Designing a nanobody against a RelE/ParE family toxin

The target is a type II toxin-antitoxin system RelE/ParE family toxin from Chitinophagaceae.

Target sequence: MAYRLIILKAAADDTTEAYNYYEDIQPGLGDRFLAELLVRFNEISRHPQYYGFIDEQHIIRDVKLKSFPYLVVYEIESEAVVIYSVHCAYRNPDKRIRK

Starting nanobody, numbered sequentially along the chain: QVQLVESGGGLVQAGGSLRLSCAVSGRTRIIYASGWFRQAPGKEREFVATINTLPQPPLYADSVKGRFTISRDTAKNMVFLQMNSLKIEDTALYYCAVAVTYSDNGYGRESEYDYWGQGTQVTVSS

Predicted complex (target, then binder):
Amino acid sequence: MAYRLIILKAAADDTTEAYNYYEDIQPGLGDRFLAELLVRFNEISRHPQYYGFIDEQHIIRDVKLKSFPYLVVYEIESEAVVIYSVHCAYRNPDKRIRK
Amino acid sequence: QVQLVESGGGLVQAGGSLRLSCAVSGRTRIIYASGWFRQAPGKEREFVATINTLPQPPLYADSVKGRFTISRDTAKNMVFLQMNSLKIEDTALYYCAVAVTYSDNGYGRESEYDYWGQGTQVTVSS
């Protein structure tokens, strides 16, 4: 059974910004980004414990997109997964990326 | 510009079914939600159903729960409303709408939607 997803406003704003950025580069590229992001959201909702922690208290996790330099940052709460951000690795690179 | 064209309306006897379609074209921005609204003569337009692009459950007006199902085909840029067990009070002009602005309020209000179709008439007779 999949967890309920809670997508915070900041993560939705991140998604809009990334989508528009890729559409400005090439029509249809934003759609490819969004499709891959939705695959990751689906994976997180089904297997949220698969990806590792990025914080000292072992609460916050991230996962990379396959074809785009973006991270999905999230937390598992009880019966839900909270999506905090959809962050471009190159803008704040070492705070959110695992090597 | 985003353009919405509804189809599938018509005349149907009570207890029957119809499937409405909404073709979305001209998209240059992310769509956060796609919804159906309806307006009976002399009444305010009311919410029917919405489906979120992000993986959230669809929402339905209480009056249509269990009878109507909203769905989408992302590859074809289509949104659908399957209407079963139709009642005379379902008679209305049905509008497709899309939201390109993020909302925390669940997309059940028409003020959350940015682009609208011209509507397709559904008439349910006894």

All structures and effects described here come from a structural model and remain unverified predictions.

1. I30V/Y32Q/P55L/Y102H is predicted to diminish binding relative to the starting nanobody. The edits shorten one CDR1 side chain and replace an aromatic ring with an amide at another, remove a proline from CDR2, and put a smaller ring in CDR3. Neither nanobody can be placed reliably on the target, so there are no contacts to explain the difference. The starting design remains the current lead.

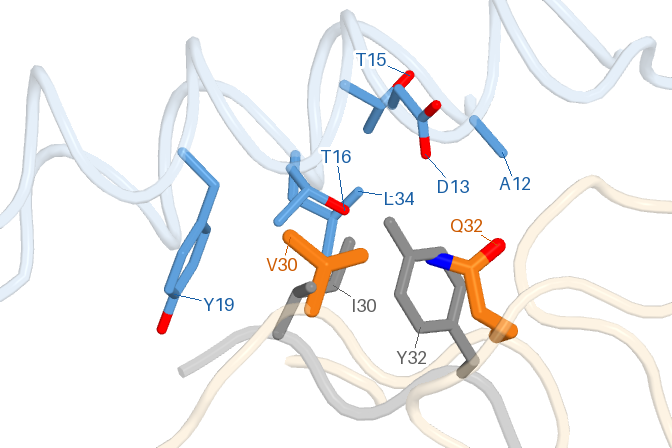
I30V and Y32Q near target Thr16, Tyr19 and Leu34, with old side chains in gray, new ones in orange and target residues in blue. Each close-up shows one of several predicted models, with close polar atoms joined by dashes; the discussion ignores those that don't recur across predictions.

2. Y32H/D104E is predicted to boost binding greatly. The nanobody, previously without a definite position, now settles on the target. In CDR1, His32 hydrogen-bonds to Thr16 on a target helix, and in CDR3, Glu104 rests against target Lys9. Histidine is more compact than tyrosine and can donate or accept a hydrogen bond, while glutamate reaches farther than aspartate. Either change could matter, and their effects cannot be separated. This variant becomes the current lead.

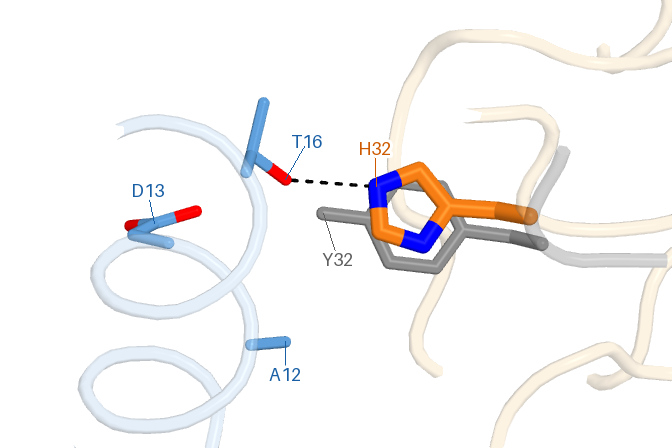
Y32H beside target Ala12, Asp13 and Thr16.

3. With V100L, predicted binding is stronger. Neither valine nor the larger leucine at this CDR3 position keeps a contact with the target. The gain appears in CDR2, where Pro55 now touches target Ile7. Leucine may adjust how the loops sit against one another, though the contacts do not establish this. The edit joins Y32H/D104E in the current lead.

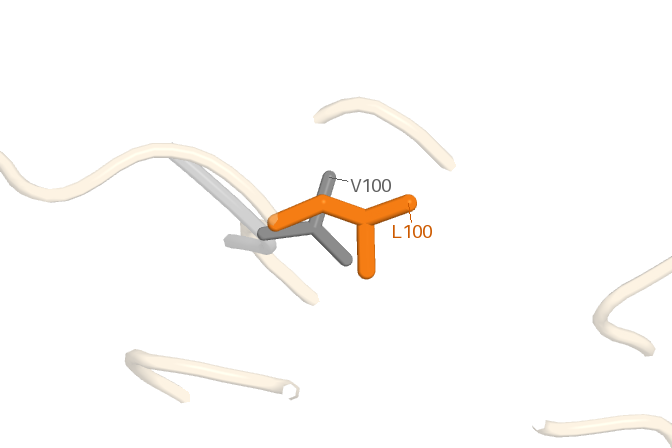
V100L, with no target residue close enough to be drawn.

4. T101K leaves predicted binding essentially unchanged. This CDR3 residue has no lasting contact with the target as either threonine or lysine, which probably explains why a longer, positively charged side chain is tolerated. The current lead keeps Thr101.

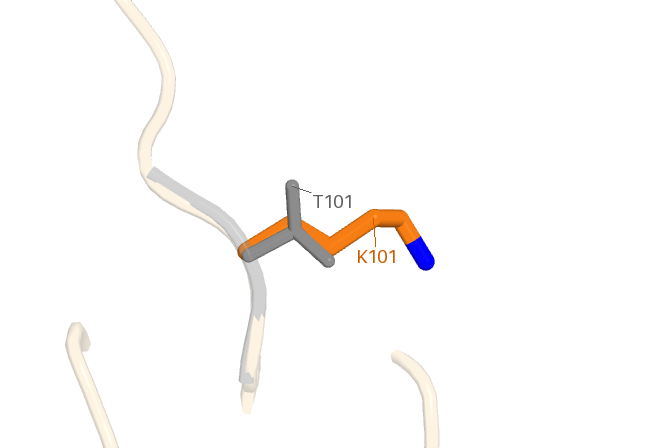
T101K, with no target residue within drawing range.

5. Predicted binding is much weaker with I30T. In the current lead, Ile30 of CDR1 lies against the target's helical residues Thr16, Tyr19 and Leu34, and its backbone hydrogen-bonds to target Asn20. The variant adopts another pose, with Thr30 against target Ile6. Threonine keeps the branched shape but is shorter and more polar, so the original site seems to depend on isoleucine's nonpolar bulk. Ile30 stays.

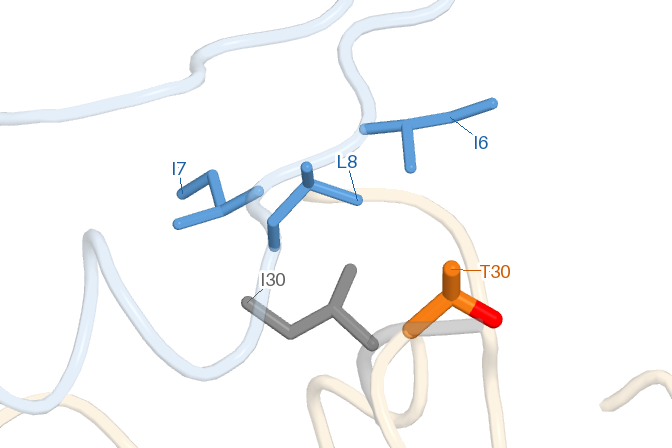
I30T near target Ile6, Ile7 and Leu8, with the old binder laid onto the new pose.

6. T53Y is predicted to diminish binding sharply. Thr53 in CDR2 sits against target Leu34, whereas the tyrosine variant finds no dependable pose. A likely reason is that the space beside Leu34 accommodates a short side chain but not an aromatic ring. The current lead is unchanged.

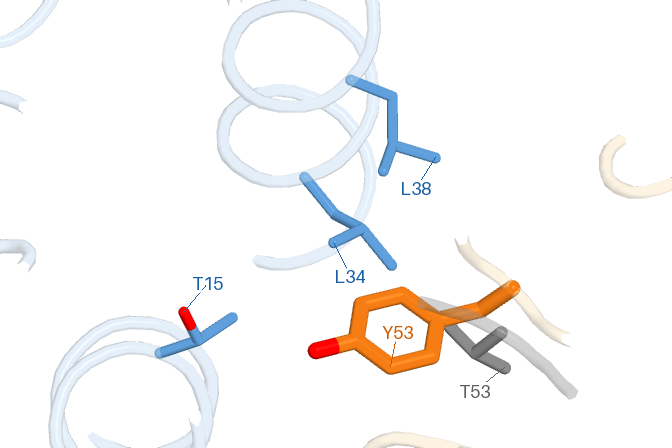
T53Y with target Thr15, Leu34 and Leu38.

7. For I30L/P55R, predicted binding is far weaker. Pro55 in the current lead occupies a hydrophobic patch on the target, formed by Leu5 and Ile7 on a strand and Leu38 and Phe41 on a helix. Arginine would bring a long, charged side chain to this patch, while leucine moves the branch point of the nanobody's residue 30. The variant has no settled placement, and either edit could be responsible. Both are discarded.

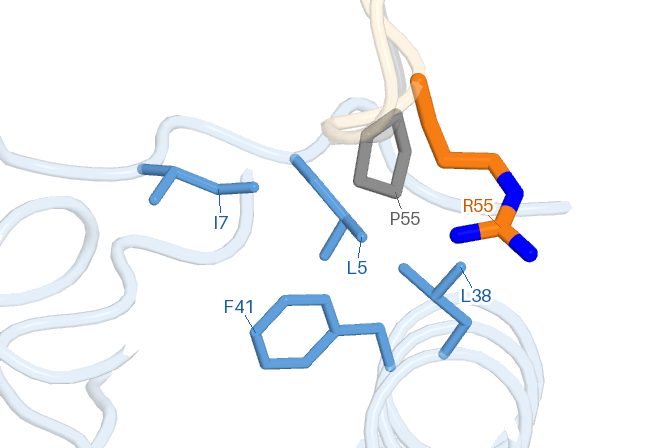
P55R among target Leu5, Ile7, Leu38 and Phe41, with the variant laid onto the earlier design's pose.

8. R27G/P55D is predicted to diminish binding greatly. Arg27 in CDR1 forms a salt bridge with target Asp31 and a hydrogen bond to target Tyr19, and a glycine has no side chain to supply either. Asp55 would place a carboxylate on the nonpolar patch that the nanobody's proline covers. Both changes plausibly contribute to the loss of a defined pose, and neither is kept.

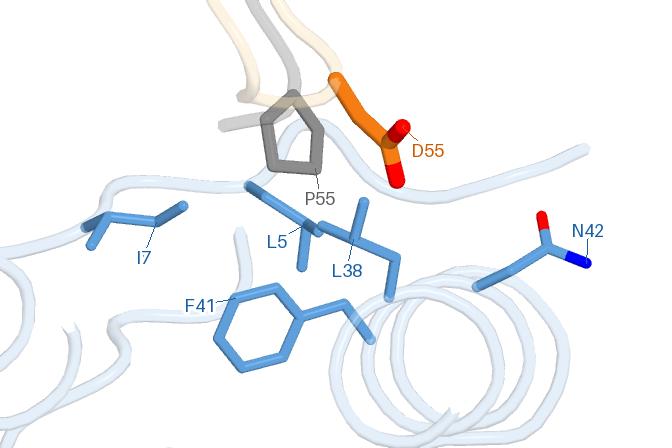
P55D near target Leu5, Ile7, Leu38 and Phe41, with the variant laid onto the earlier design's pose.

9. With I30P/H32Y/L54F/Y102M, predicted binding is much weaker. Proline constrains the CDR1 backbone at position 30, and the return to Tyr32 removes the histidine that bonds to target Thr16. Phenylalanine enlarges Leu54 of CDR2, which lies against target Ile7 and Ala12. Methionine replaces Tyr102 of CDR3, which hydrogen-bonds to the backbone of target Ile7 and touches target Lys9 and Ala12. The variant cannot be positioned with confidence, and with all three loops altered no single cause stands out. The current lead stays.

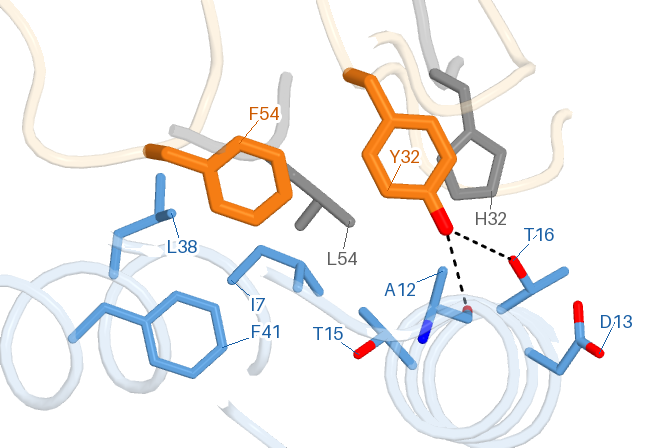
L54F and H32Y near target Ile7, Ala12, Thr15 and Thr16.

10. T28S/L54V/P55L/E104G is predicted to diminish binding substantially. The nanobody's Thr28 only grazes target Asn20 and Glu23, but the other edits affect closer contacts. Valine shortens the side chain facing target Ile7 and Ala12, leucine replaces the rigid proline ring on the hydrophobic patch, and glycine removes the side chain touching target Lys9. No reliable pose remains. Keeping CDR2 nonpolar does not preserve the interface in this combination, and the edits are dropped.

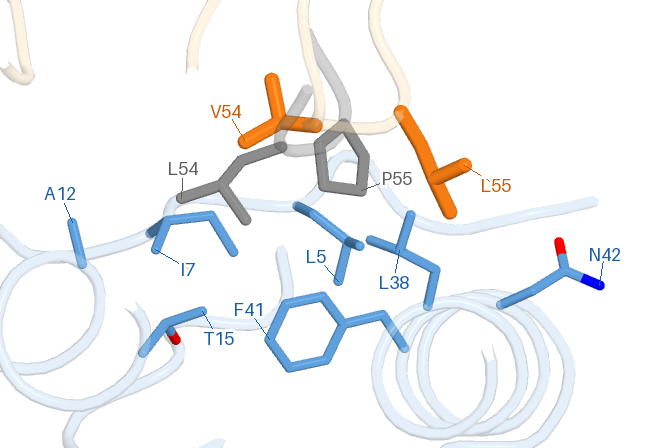
P55L and L54V near target Leu5, Ile7, Ala12 and Phe41.

11. Predicted binding is far weaker for I30K/Y102I. Lysine brings a charge to the place where Ile30 meets target Tyr19 and Leu34. Isoleucine at nanobody position 102 lacks the ring and hydroxyl that tyrosine offers near target Ile7 and Ala12. The variant has no clear placement, which could follow from either edit. The current lead is retained.

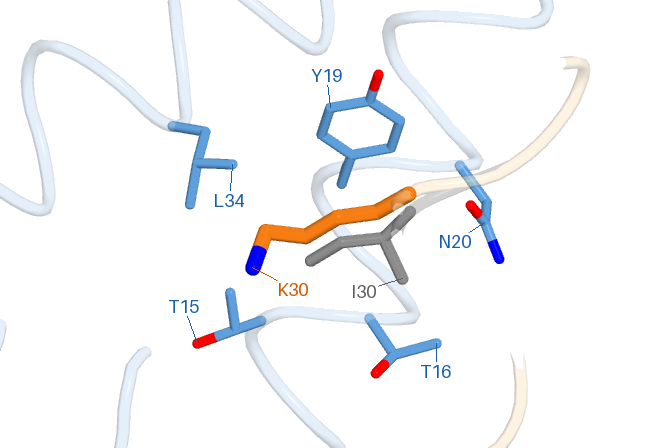
I30K beside target Thr16, Tyr19, Asn20 and Leu34, with the variant laid onto the earlier design's pose.

12. R29T is predicted to diminish binding greatly. Arg29 in CDR1 lies along target Asn20 and forms a salt bridge with target Asp24. In the variant the nanobody sits differently, and Thr29 holds no contact with the target. Because this edit is made alone, it suggests that arginine's reach, its charge or both help fix CDR1 in place. Arg29 stays.

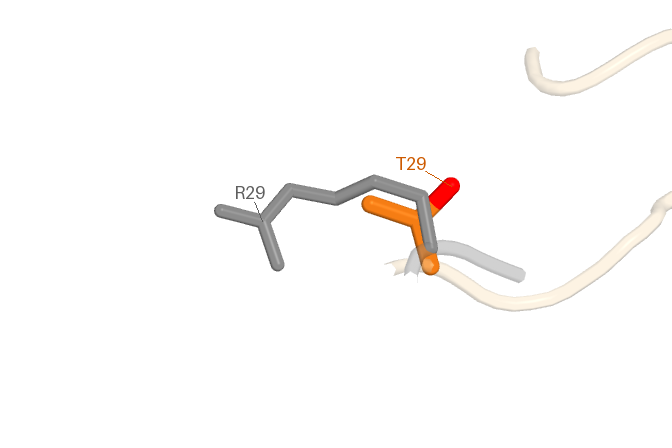
R29T, with the old binder laid onto the new pose and no target residue near enough to be drawn.

13. With P55F, predicted binding is much weaker. Pro55 contacts target Leu5, Ile7, Leu38 and Phe41. Phe55 keeps Leu5 and reaches the target's polar Asn42, but loses the rest of the patch. A larger hydrophobic side chain need not pack better: proline's compact ring, or the loop shape it imposes, appears to be what suits this site. The current lead keeps its proline.

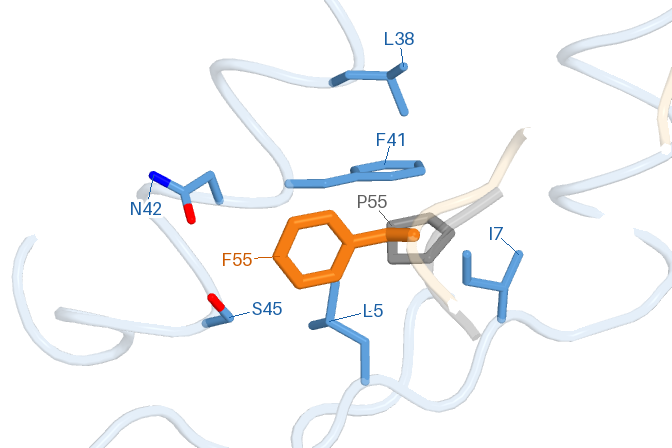
P55F with target Leu5, Ile7, Leu38, Phe41 and Asn42.

14. R29S/T53Q/L54P/Y102F is predicted to diminish binding sharply. Ser29 cannot form the salt bridge to target Asp24, Gln53 puts a longer polar group beside target Leu34, and Pro54 gives up the leucine side chain that meets target Ile7 and Ala12. Phe102 keeps the ring but lacks the hydroxyl, the likely donor to the target's Ile7 backbone. The pose becomes uncertain. This agrees with the single edits at nanobody positions 29 and 53, but says little about the other two. None is carried forward.

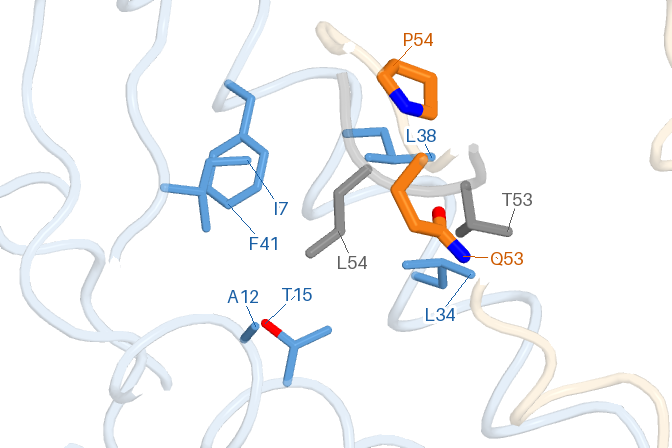
L54P and T53Q near target Ile7, Ala12, Leu34 and Leu38, with the variant laid onto the earlier design's pose.

15. For I30L/Y102W/R109A/E112D, predicted binding is far weaker. The nanobody takes a different pose, in which Leu30 leaves the helical site and only brushes target Ile6, Ile7 and Leu8. Trp102 lies against target Leu5, Ile7, Phe41 and Asn42 and makes a backbone-to-backbone hydrogen bond with Leu5. CDR3 positions 109 and 112 have no persistent target contact before or after. The tryptophan's new contacts apparently do not make up for the original arrangement, so the current lead stands.

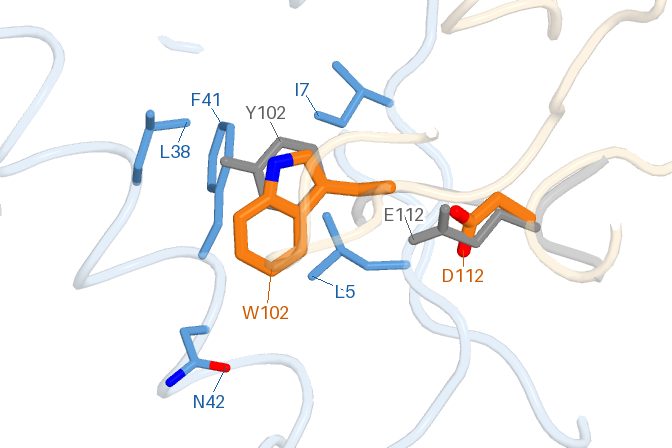
Y102W and E112D, with target Leu5, Ile7, Phe41 and Asn42 and the old binder laid onto the new pose.

16. R27M is predicted to diminish binding greatly. Methionine is long and flexible but uncharged, and it cannot reproduce Arg27's salt bridge to target Asp31 or its hydrogen bond to target Tyr19. The pose changes, and Met27 makes no sustained contact. Together with the earlier glycine variant, this points to the charged end of arginine as the useful part. Arg27 is kept.

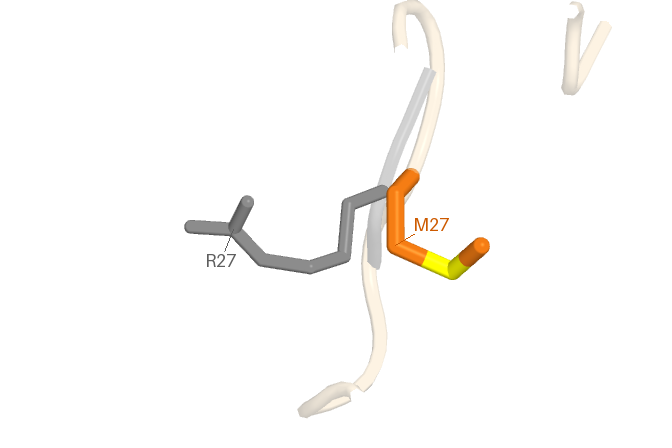
R27M, with the old binder laid onto the new pose and no target residue within drawing range.

17. Predicted binding is much weaker with T28A/L54M. Ala28 touches the target only lightly, as threonine does. Met54 keeps target Ile7 but exchanges Ala12 for Thr15 and Phe41, and the nanobody's Glu104 loses its contact with target Lys9. The larger rearrangement is around position 54, so leucine's branched shape may fit better there, although an effect of T28A cannot be excluded. Both edits are dropped.

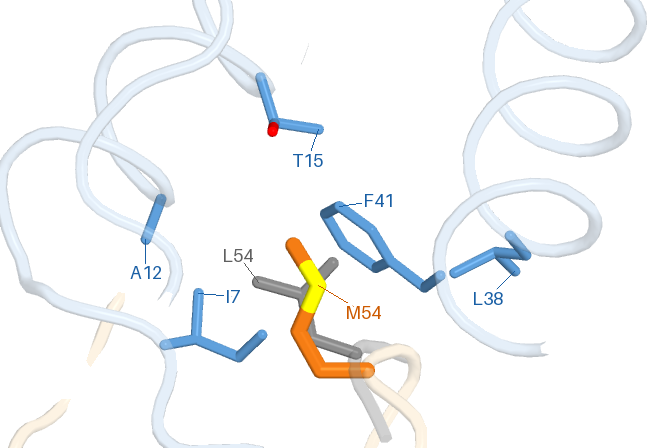
L54M among target Ile7, Ala12, Thr15 and Phe41.

18. T28L/I30V is predicted to diminish binding. The nanobody shifts to another pose, where Leu28 loses threonine's light contact and Val30 meets target Ile7 and Leu8 instead of Thr16, Tyr19 and Leu34. Valine is isoleucine shortened by one carbon, and the shift recalls I30T. It may be too small for the helical site, but the edit at position 28 could also contribute. The current lead is unchanged.

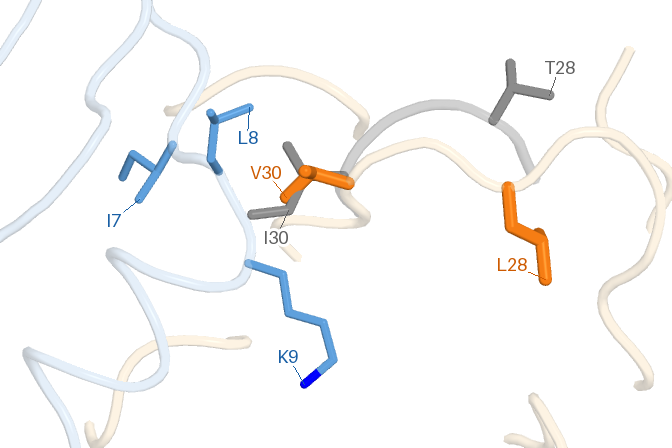
I30V and T28L, with target Ile7, Leu8 and Lys9 and the old binder laid onto the new pose.

19. Q56S/T101K/Y107I/G108T is predicted to boost binding. None of these positions, the first in CDR2 and the rest in CDR3, has a consistent target contact before or after. Elsewhere, the nanobody's framework residue Thr74 gains contacts with target Leu34 and Leu38. Arg27 loses its hydrogen bond to target Tyr19, and Tyr102 and Glu104 no longer touch target Lys9. The loops may have adjusted to seat the nanobody a little differently. T101K makes little difference alone, but no individual edit can be credited here. This variant becomes the current lead.

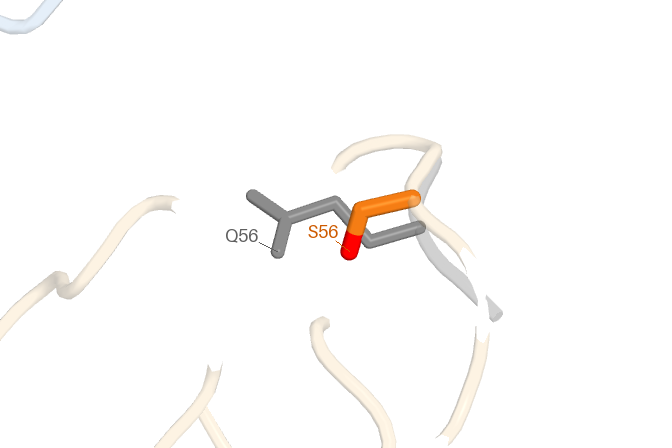
Q56S, with no target residue close enough to be drawn.

The best design overall is variant 19, which carries Y32H/Q56S/V100L/T101K/D104E/Y107I/G108T. It has a confidently modelled interface, and its predicted binding is far stronger than that of the starting nanobody.

Final sequence: QVQLVESGGGLVQAGGSLRLSCAVSGRTRIIHASGWFRQAPGKEREFVATINTLPSPPLYADSVKGRFTISRDTAKNMVFLQMNSLKIEDTALYYCAVALKYSENGITRESEYDYWGQGTQVTVSS

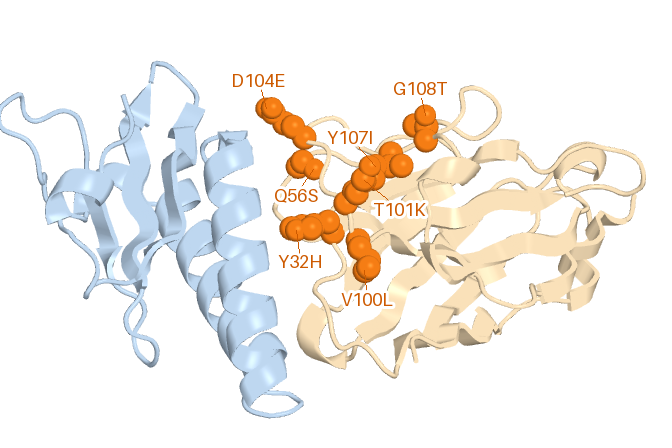
The whole final complex, with the target in pale blue, the nanobody in pale orange and the side chains that differ from the start as orange spheres.

Against this target, the predictions favor a CDR1 that combines nonpolar packing with polar anchors. Ile30 supplies a branched hydrophobic side chain for target Thr16, Tyr19 and Leu34, along with a backbone hydrogen bond to Asn20. Around it, Arg27 pairs with target Asp31, Arg29 lies along target Asn20, and His32 hydrogen-bonds to target Thr16.

On the target's hydrophobic surface, the predictions favor side chains of modest size: Thr53 against target Leu34, Leu54 against Ile7 and Ala12, the rigid Pro55 against Leu5 and Phe41, and framework Thr74 against Leu34 and Leu38. In CDR3, Tyr102 provides a ring against target Ala12 and a hydrogen bond to the Ile7 backbone. The evidence for needing Leu54, Tyr102 and His32 is less direct, because none is ever changed alone.

The clearest things to avoid are uncharged replacements for Arg27 or Arg29, a smaller polar residue at position 30, and bulky aromatics at 53 or 55. Charges at 30 or 55 also look unfavorable, though they appear only alongside other edits. Once the interface is in place, the predictions favor preserving these contacts and varying nearby loop positions that do not touch the target.